Design review of a minibinder against a Halococcus carboxypeptidase regulatory-like domain-containing protein

Target sequence: MVLIIGHTAAADVAVSPTSKEAPVSDHPGQRSLDVEVSSDGEALDNTAVTIINDKTKDQVFSGFTDSAGQVNVTLPQGKYTVVAQGKSKQTNLNKDQTVGFELNGDERPKG

Starting binder, 84 residues: QEEEEYEFDFDFESEEEAEEFLQNLRKMMETMAAEMNERLRAAEAQGASASEVRRLRRRFRRQFRANAQMIRAWREREEAKRAA

Backbone model:
């Protein structure tokens, strides 16, 4: 019952952060990148999305849009190319960004 | 904002860097195909009808082809730049 008696918790007190991981203030290098895919104002699920870091040329994400037509990722600041549906768009993730693919917006709808 | 048909316009310092990028794009296509096949298999396992699976496969094939064509067009544009 006395699991939280102080001398038993001495290991918790002796644990100090030894890595450079600052659990409170270590968000400044990460940004949210939201990718949205739609057609005629309707979200498109099951759309493959790939994200490439423009500096390293590495693929940093591969996945599919959800039922809301979205992919949400957190990435370091930098320039990225987002690929979907045979199209690509470049974004500078110096702040949280949204990249949208509106298929009928590229082509005027008939009617 | 210009046309997005051929937006992969990376400047490479060497032929080796360009080849590495192309190989990474091929890996992208392999990963995409594997994930698409996995989703088709999962749909079948969950009892999707044959027509539902065929429709999803058609959607995936169109996306895969469109992405492959984009990569091919980028490669052709890069070759044209070097030939000029």
């Amino acid at each position: 019952m006395v699991l939280i008696i102080g001398h038993t918790a001495a290991a918790d007190v002796a644990v100090s952060p030894t890595s450079k991981e600052a659990p409170v203030s270590d968000h400044p290098g990460q940004r949210s990148l939201d990718v949205e895919v739609s057609s005629d104002g309707e979200a498109l699920d099951n759309t493959a999305v790939t994200i490439i870091n423009d500096k390293t040329k590495d693929q940093v994400f591969s996945g599919f849009t959800d039922s809301a037509g979205q992919v949400n990722v957190t990435l370091p600041q930098g320039k990225y190319t987002v690929v979907a549906q045979g199209k690509s768009k470049q974004t500078n993730l110096n702040k949280d960004q949204t990249v949208g693919f509106e298929l009928n917006g590229d082509e005027r709808p008939k009617g | 904002q210009e046309e997005e048909e051929y937006e992969f316009d990376f400047d490479f310092e060497s032929e080796e860097e360009a080849e590495e990028f192309l190989q990474n794009l091929r890996k992208m296509m392999e990963t995409m195909a594997a994930e698409m096949n996995e989703r088709l298999r999962a749909a079948e396992a969950q009892g999707a009808s044959a027509s539902e699976v065929r429709r999803l496969r058609r959607r995936f094939r169109r996306q895969f082809r469109a992405n492959a064509q984009m990569i091919r067009a980028w490669r052709e544009r890069e070759e044209a730049k070097r030939a000029a």

In the starting model, the binder laid two helices and an N-terminal loop over the target's strands. Binder Phe8 and Phe21 covered a patch around target Ile52, while Glu35, Met36, Arg39 and Phe60 gathered around target Phe64. Along the second helix, binder Arg59, Gln63 and Asn67 hydrogen-bonded to the target's backbone. All structures and changes in binding described here were computed, and none was measured.

Variant 1. Carrying glycine in place of Glu35 and phenylalanine in place of Arg39, the binder formed a far weaker predicted interaction than the starting design. Both original side chains had rested against target Phe64, and Arg39 had also hydrogen-bonded to target Asn46. Neither replacement kept a steady contact, and the binder shifted. Uncovering Phe64 probably contributed, and glycine may also have destabilized the first helix.

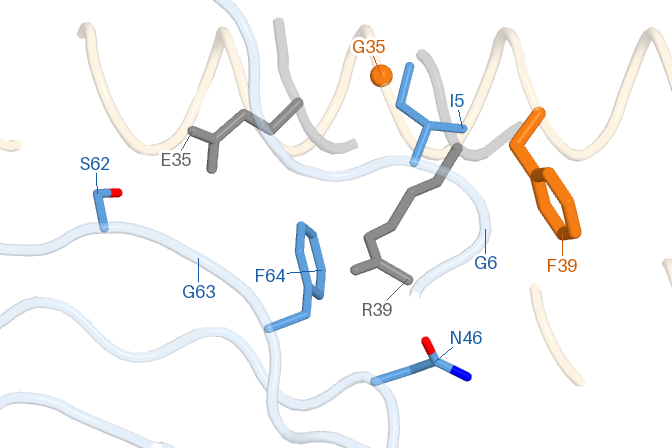
Phe39 and Gly35 near target Asn46 and Phe64, with old side chains gray, new ones orange and target residues blue. These views use one predicted model apiece and draw its polar contacts as dashes; some don't hold up in repeat predictions, and the text doesn't count them.

Variant 2. For this binder, leucine in place of Phe8 with phenylalanine in place of Leu56 was predicted to hinder binding. Phe8 had spanned target Ile52, Thr81, Val83 and Ser88, whereas leucine only grazed the last three. Phe56 still met target Asn46, but binder Phe60 lost its contact there. Either poorer loop packing or crowding near Asn46 could have been responsible.

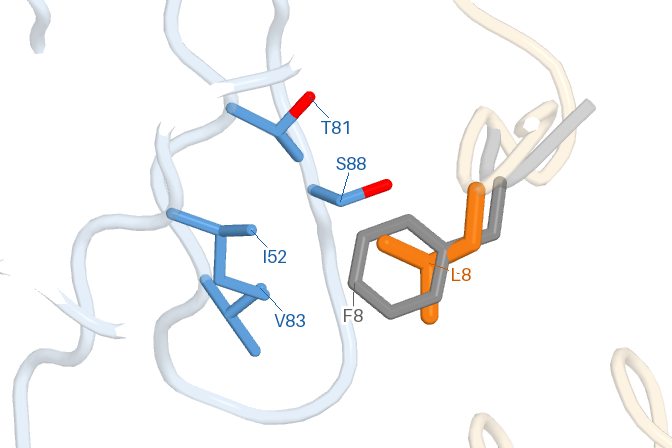
Leucine in place of Phe8, beside target Ile52, Thr81, Val83 and Ser88.

Variant 3. With tryptophan in place of Glu7 and tyrosine in place of Phe8, the predicted binding verdict was steady. Tryptophan, like the glutamate before it, only brushed the target. Tyr8 left the patch around target Ile52 and lay against target Gln90, suggesting that the loop had more than one acceptable arrangement.

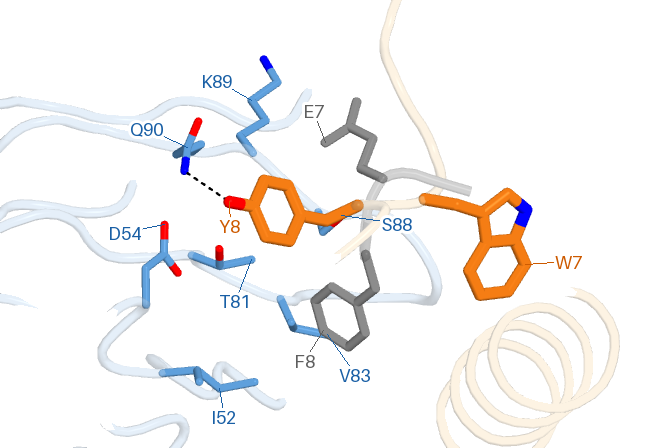
Tyr8 and Trp7 in place of Phe8 and Glu7, near target Ile52, Ser88 and Gln90.

Variant 4. With methionine in place of Glu4 and leucine in place of Gln63, predicted affinity went down sharply. Position 4 was marginal to the interface before and after. Gln63 had hydrogen-bonded to the backbone of target Asn46 and Ala48; leucine touched target Thr47 and Gln85, but its side chain had no polar group to make those bonds. Their loss was the likelier cause.

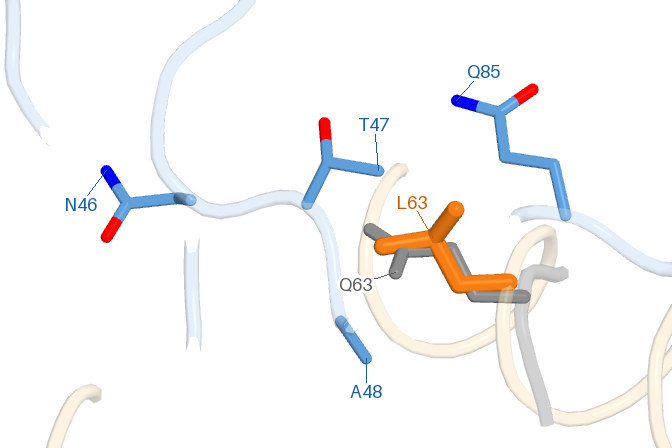
Leucine in place of Gln63, beside target Asn46, Thr47, Ala48 and Gln85.

Variant 5. Valine in place of Arg59 and isoleucine in place of Gln63 left the binder's predicted hold far looser. Arg59 had formed a salt bridge with target Asp45 and bonded to its backbone, next to the bonds made by Gln63. Short, branched hydrocarbons could supply none of this and generally suit helices less well. The model did not settle on a reliable placement, so the new contacts were unknown.

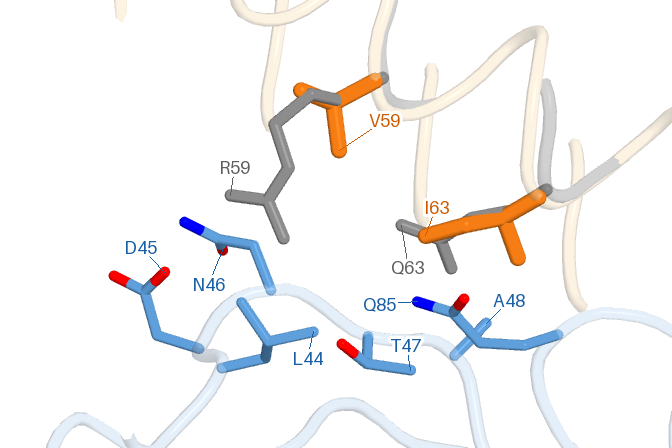
Ile63 and Val59 near target Asp45, Asn46 and Ala48, with the variant laid onto the earlier design's pose.

Variant 6. Carrying isoleucine in place of Leu25 and leucine in place of Phe60, the binder formed a far weaker modelled interaction than the best design so far, still the starting one. Leu60 kept the contact with target Phe64 but not with target Asn46, and position 25 lost its faint touch on target Ile52. These small losses hardly explained the drop; packing between the binder's helices may also have suffered.

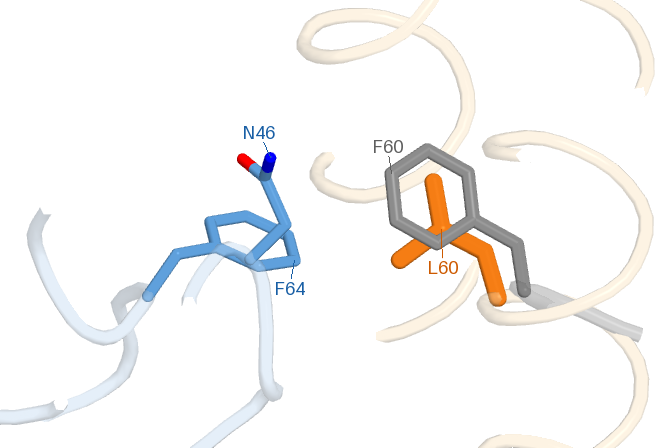
Leucine in place of Phe60, beside target Asn46 and Phe64.

Variant 7. Tyrosine in place of Phe8 with leucine in place of Phe21 was roughly binding-neutral in the prediction. Tyr8 merely skimmed target Ser88, while binder Phe10 picked up target Thr81, perhaps compensating. Leu21 gave up target Lys57 but stayed on target Ile52, where a nonpolar side chain was apparently enough without an aromatic ring.

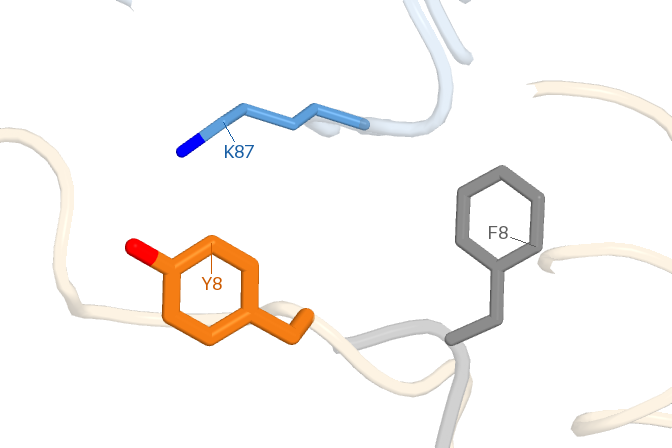
Tyrosine in place of Phe8, with target Lys87 drawn and the old binder laid onto the new pose.

Variant 8. With threonine in place of Arg39 and glutamate in place of Gln63, the computed verdict on binding worsened. Thr39 reached neither Asn46 nor Phe64 on the target, and the binder moved. Glu63 bonded to target Gln85 instead of the backbone of Asn46 and Ala48. Glutamate has glutamine's shape but cannot donate a hydrogen bond when charged, which may have mattered alongside the loss of the arginine.

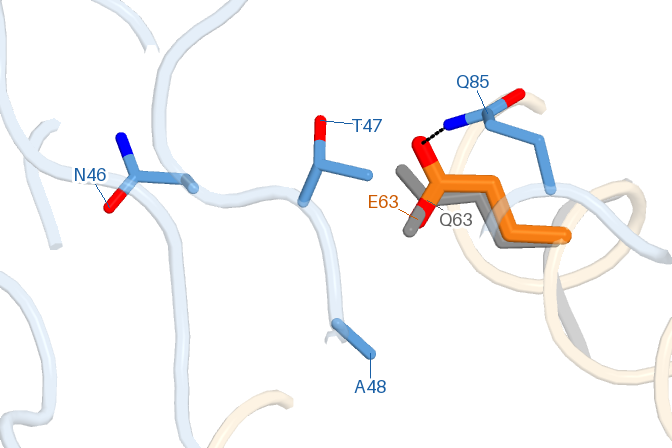
Glutamate in place of Gln63 near target Asn46, Ala48 and Gln85, with the old binder laid onto the new pose.

Variant 9. With isoleucine in place of Phe8 and tyrosine in place of Arg62, predicted affinity went up. Ile8 kept a smaller footprint, on target Thr81 and Ser88. Arg62 had made no lasting contact, whereas the tyrosine lay against target Gln85 and Glu107. Binder Glu5 gained a salt bridge to target Lys87 as Arg59 lost its own to target Asp45. The added surface at position 62 was a plausible cause, though not isolated. Both mutations were carried forward.

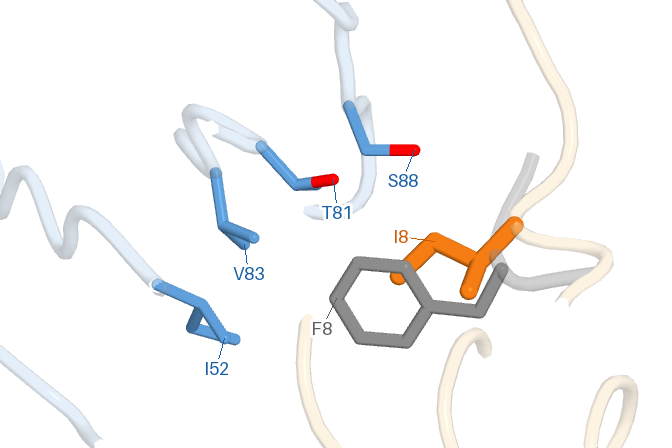
Isoleucine in place of Phe8, beside target Ile52, Thr81, Val83 and Ser88.

Variant 10. Glutamine in place of Glu5 and glutamate in place of Phe10 left the predicted hold about as it was in variant 9. The salt bridge to target Lys87 disappeared, as did the ring's contacts with target Asp54 and Lys57. Binder Glu17 paired with Lys57 and Met28 reached target Val83, so the lost contacts may have been replaceable.

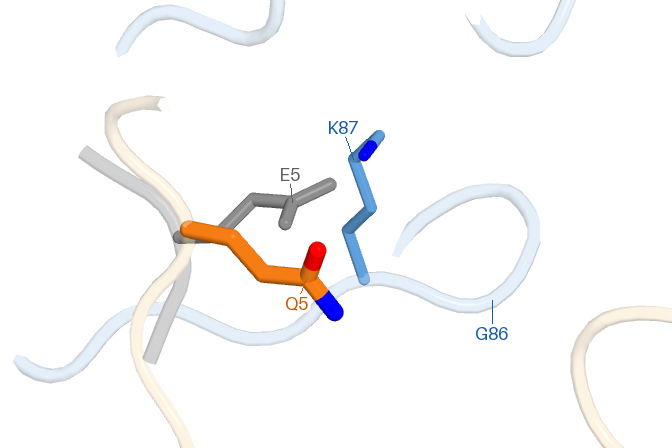
Glutamine in place of Glu5, near target Gly86 and Lys87.

Variant 11. Carrying methionine in place of both Glu4 and Arg55, the binder formed a predicted interaction that roughly matched the best design so far. Glu4 had only skirted target Ser88 and Lys89, and neither Arg55 nor the methionines engaged the target consistently. This tolerance of Met4 strengthened the suspicion that Leu63 had caused the drop in variant 4.

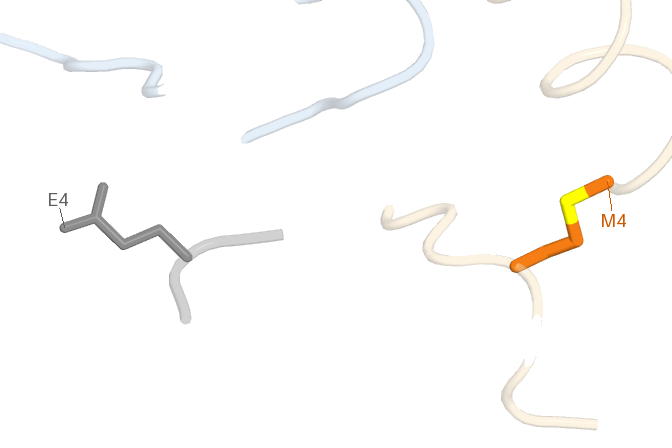
Methionine in place of Glu4, with the old binder laid onto the new pose and no target residue close enough to draw.

Variant 12. Histidine in place of Phe10 with valine in place of Gln63 was predicted to hinder binding. His10 sat only loosely near target Asp54, Thr81 and Gln90. Val63 touched target Ala48 and Gln85 but made no backbone hydrogen bonds. Since variant 10 had tolerated losing Phe10, the missing glutamine amide again seemed the better explanation.

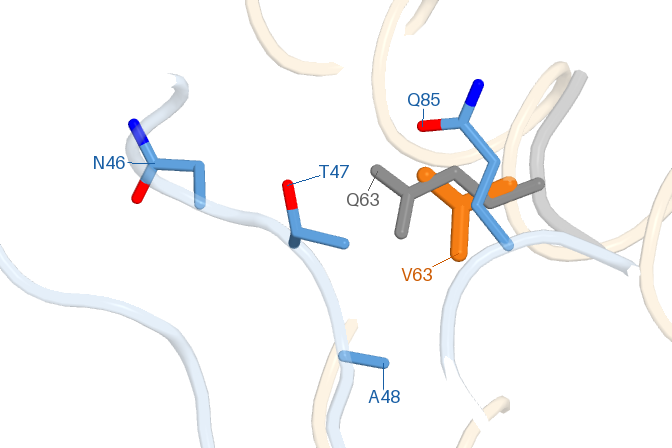
Valine in place of Gln63, beside target Asn46, Thr47, Ala48 and Gln85.

Variant 13. With alanine in place of Glu4 and tyrosine in place of Phe21, the predicted binding verdict worsened. Position 4 had little contact to lose, but Tyr21 came away from target Ile52 and Lys57. The binder shifted, and its loop lost bonds to target Lys87 and Ser88. Given that leucine had been tolerated at position 21, tyrosine's extra length or polar hydroxyl probably fitted poorly against Ile52.

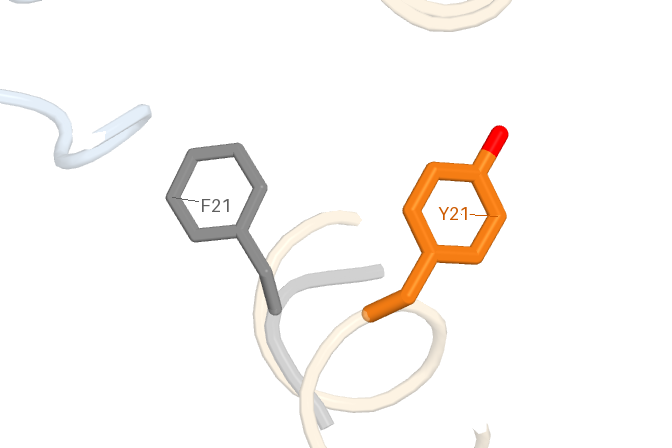
Tyrosine in place of Phe21, with the old binder laid onto the new pose and no target residue near enough to show.

Variant 14. With methionine in place of Ile8 and proline in place of Met28, predicted affinity fell steeply. Met8 let go of target Thr81 and Ser88, and position 28 exchanged target Thr50 for Gln59. The binder was displaced, losing contacts in both its loop and its second helix. Proline lacks the backbone hydrogen that a helix needs, so distortion of the first helix was a likely contributor.

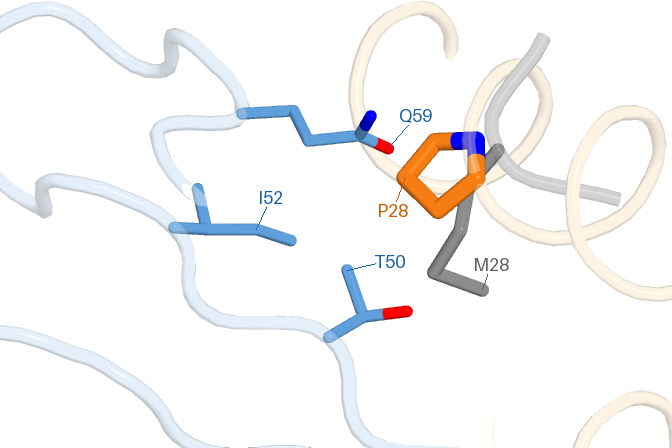
Proline in place of Met28, near target Thr50, Ile52 and Gln59.

Variant 15. Phenylalanine in place of Glu4 and alanine in place of Tyr6 left the modelled hold essentially as it was. Ala6 lost the ring's contact with target Lys89 but kept the hydrogen bonds to target Ser88, which came from the binder's backbone and needed no particular side chain. Phe4 settled against target Gln90 and binder Glu3 paired with Lys89, possibly offsetting the loss.

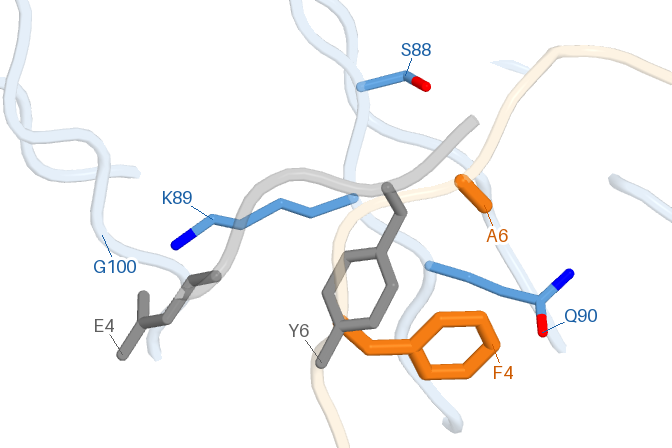
Ala6 and Phe4 in place of Tyr6 and Glu4, near target Ser88, Lys89 and Gln90.

Variant 16. Carrying histidine in place of Glu3 and phenylalanine in place of Met70, the binder formed a stronger predicted interaction than the best design so far. Glu3 had been unengaged. His3 nestled against target Lys89, Thr91 and Val99, hydrogen-bonding to Thr91 and the backbone of Thr98, while its own backbone bonded to Lys89. Phe70 kept target Val83 and Gly86 and added Ser88, which binder Ile8 released. Either ring could have helped, the histidine by combining packing with polar bonds. Both were carried forward.

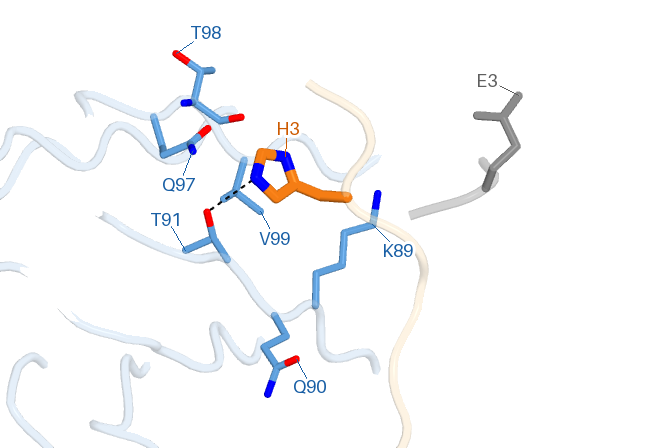
Histidine in place of Glu3 near target Lys89, Thr91, Thr98 and Val99, with the old binder laid onto the new pose.

Variant 17. Alanine in place of Glu35 with phenylalanine in place of Arg58 was predicted to hinder binding relative to variant 16. Ala35 still touched target Phe64, and Phe58 made only a glancing contact with target Glu107, where arginine had made no steady one. Far from both mutations, binder His3 lost its grip on target Lys89 and its bond to Thr91. The local contacts did not explain this.

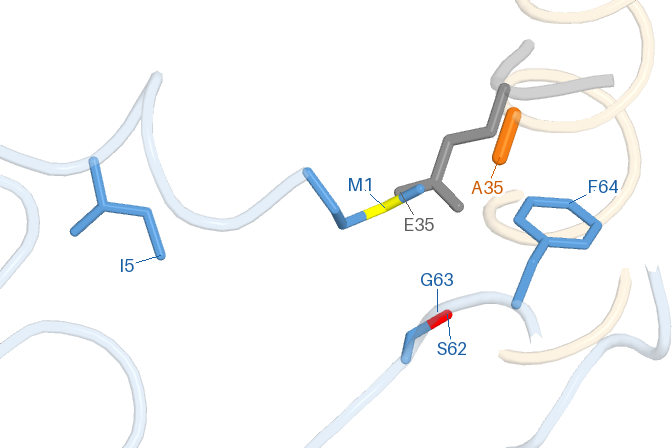
Alanine in place of Glu35, near target Ser62, Gly63 and Phe64.

Variant 18. With valine in place of Tyr6 and leucine in place of Met29, the predicted binding verdict improved. Val6 kept the backbone bonds to target Ser88 and the contact with Lys89, while shedding target Thr81 and Gln90. Position 29 stayed off the interface. No added contact accounted for the gain; valine may have favored an extended backbone, or leucine may have steadied the helix. Both mutations were carried forward.

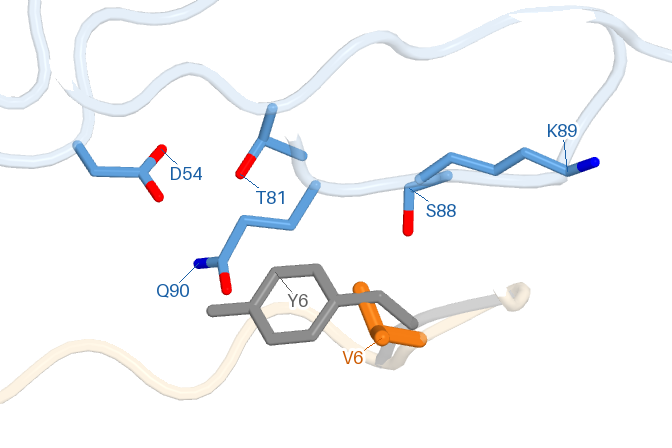
Valine in place of Tyr6, near target Thr81, Ser88, Lys89 and Gln90.

Variant 19. With glutamine in place of Glu17 and arginine in place of Leu56, predicted affinity dropped far below that of variant 18. Position 17 lost only a slight contact with target Lys57, although binder Asp11 also lost its backbone bond there. Arg56 scarcely reached target Asn46, and binder Phe60 came off that residue, as it had with Phe56. Larger side chains at position 56 may therefore have disturbed this corner.

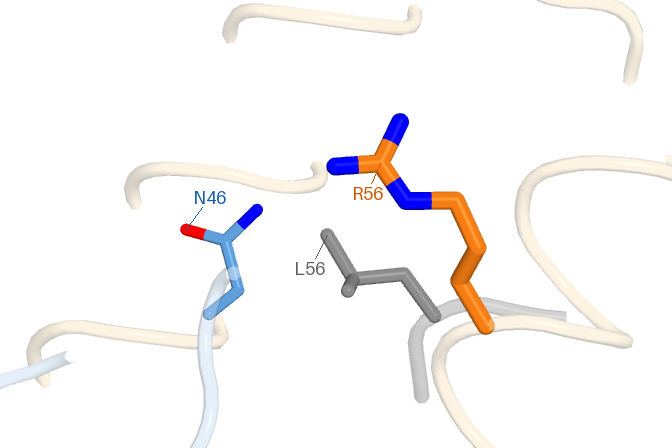
Arginine in place of Leu56, beside target Asn46.

The best design overall was variant 18, which carried His3, Val6, Ile8, Leu29, Tyr62 and Phe70. It was predicted to bind far better than the starting design, with a confidently modelled interface.

Final binder: QEHEEVEIDFDFESEEEAEEFLQNLRKMLETMAAEMNERLRAAEAQGASASEVRRLRRRFRYQFRANAQFIRAWREREEAKRAA

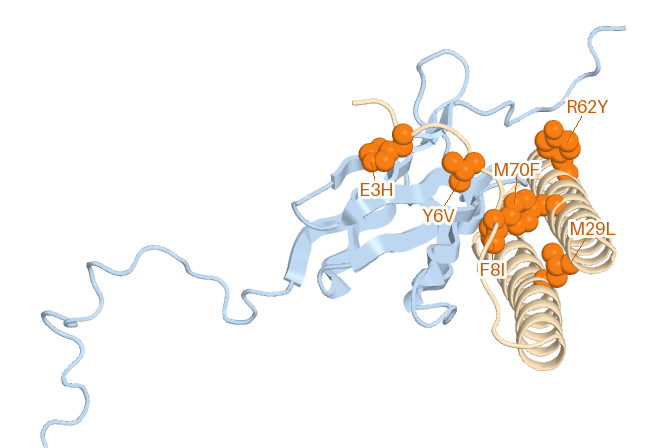
The whole final complex, with the target pale blue, the binder pale orange and side chains that differ from the start as orange spheres.

Because every variant paired mutations, the preferences at single positions remained inferences. The predictions most consistently favored glutamine at binder position 63, hydrogen-bonding to the backbone of target Asn46 and Ala48. Around target Asn46 and Phe64, they favored keeping binder Arg39, Leu56 and Phe60, and against target Ile52, a nonpolar phenylalanine or leucine at position 21.

At the edges, the favored binder had histidine at position 3 beside target Thr91, tyrosine at 62 over target Gln85, and phenylalanine at 70 over target Val83. Its loop bonded through the backbone to target Ser88, with compact, branched valine and isoleucine at positions 6 and 8. Binder positions 4, 5, 7, 10 and 55 appeared more forgiving. The predictions argued against glycine or proline within the first helix, tyrosine at 21, shortening Arg39, enlarging Leu56, and trading the amide of Gln63 for a hydrocarbon or a negative charge.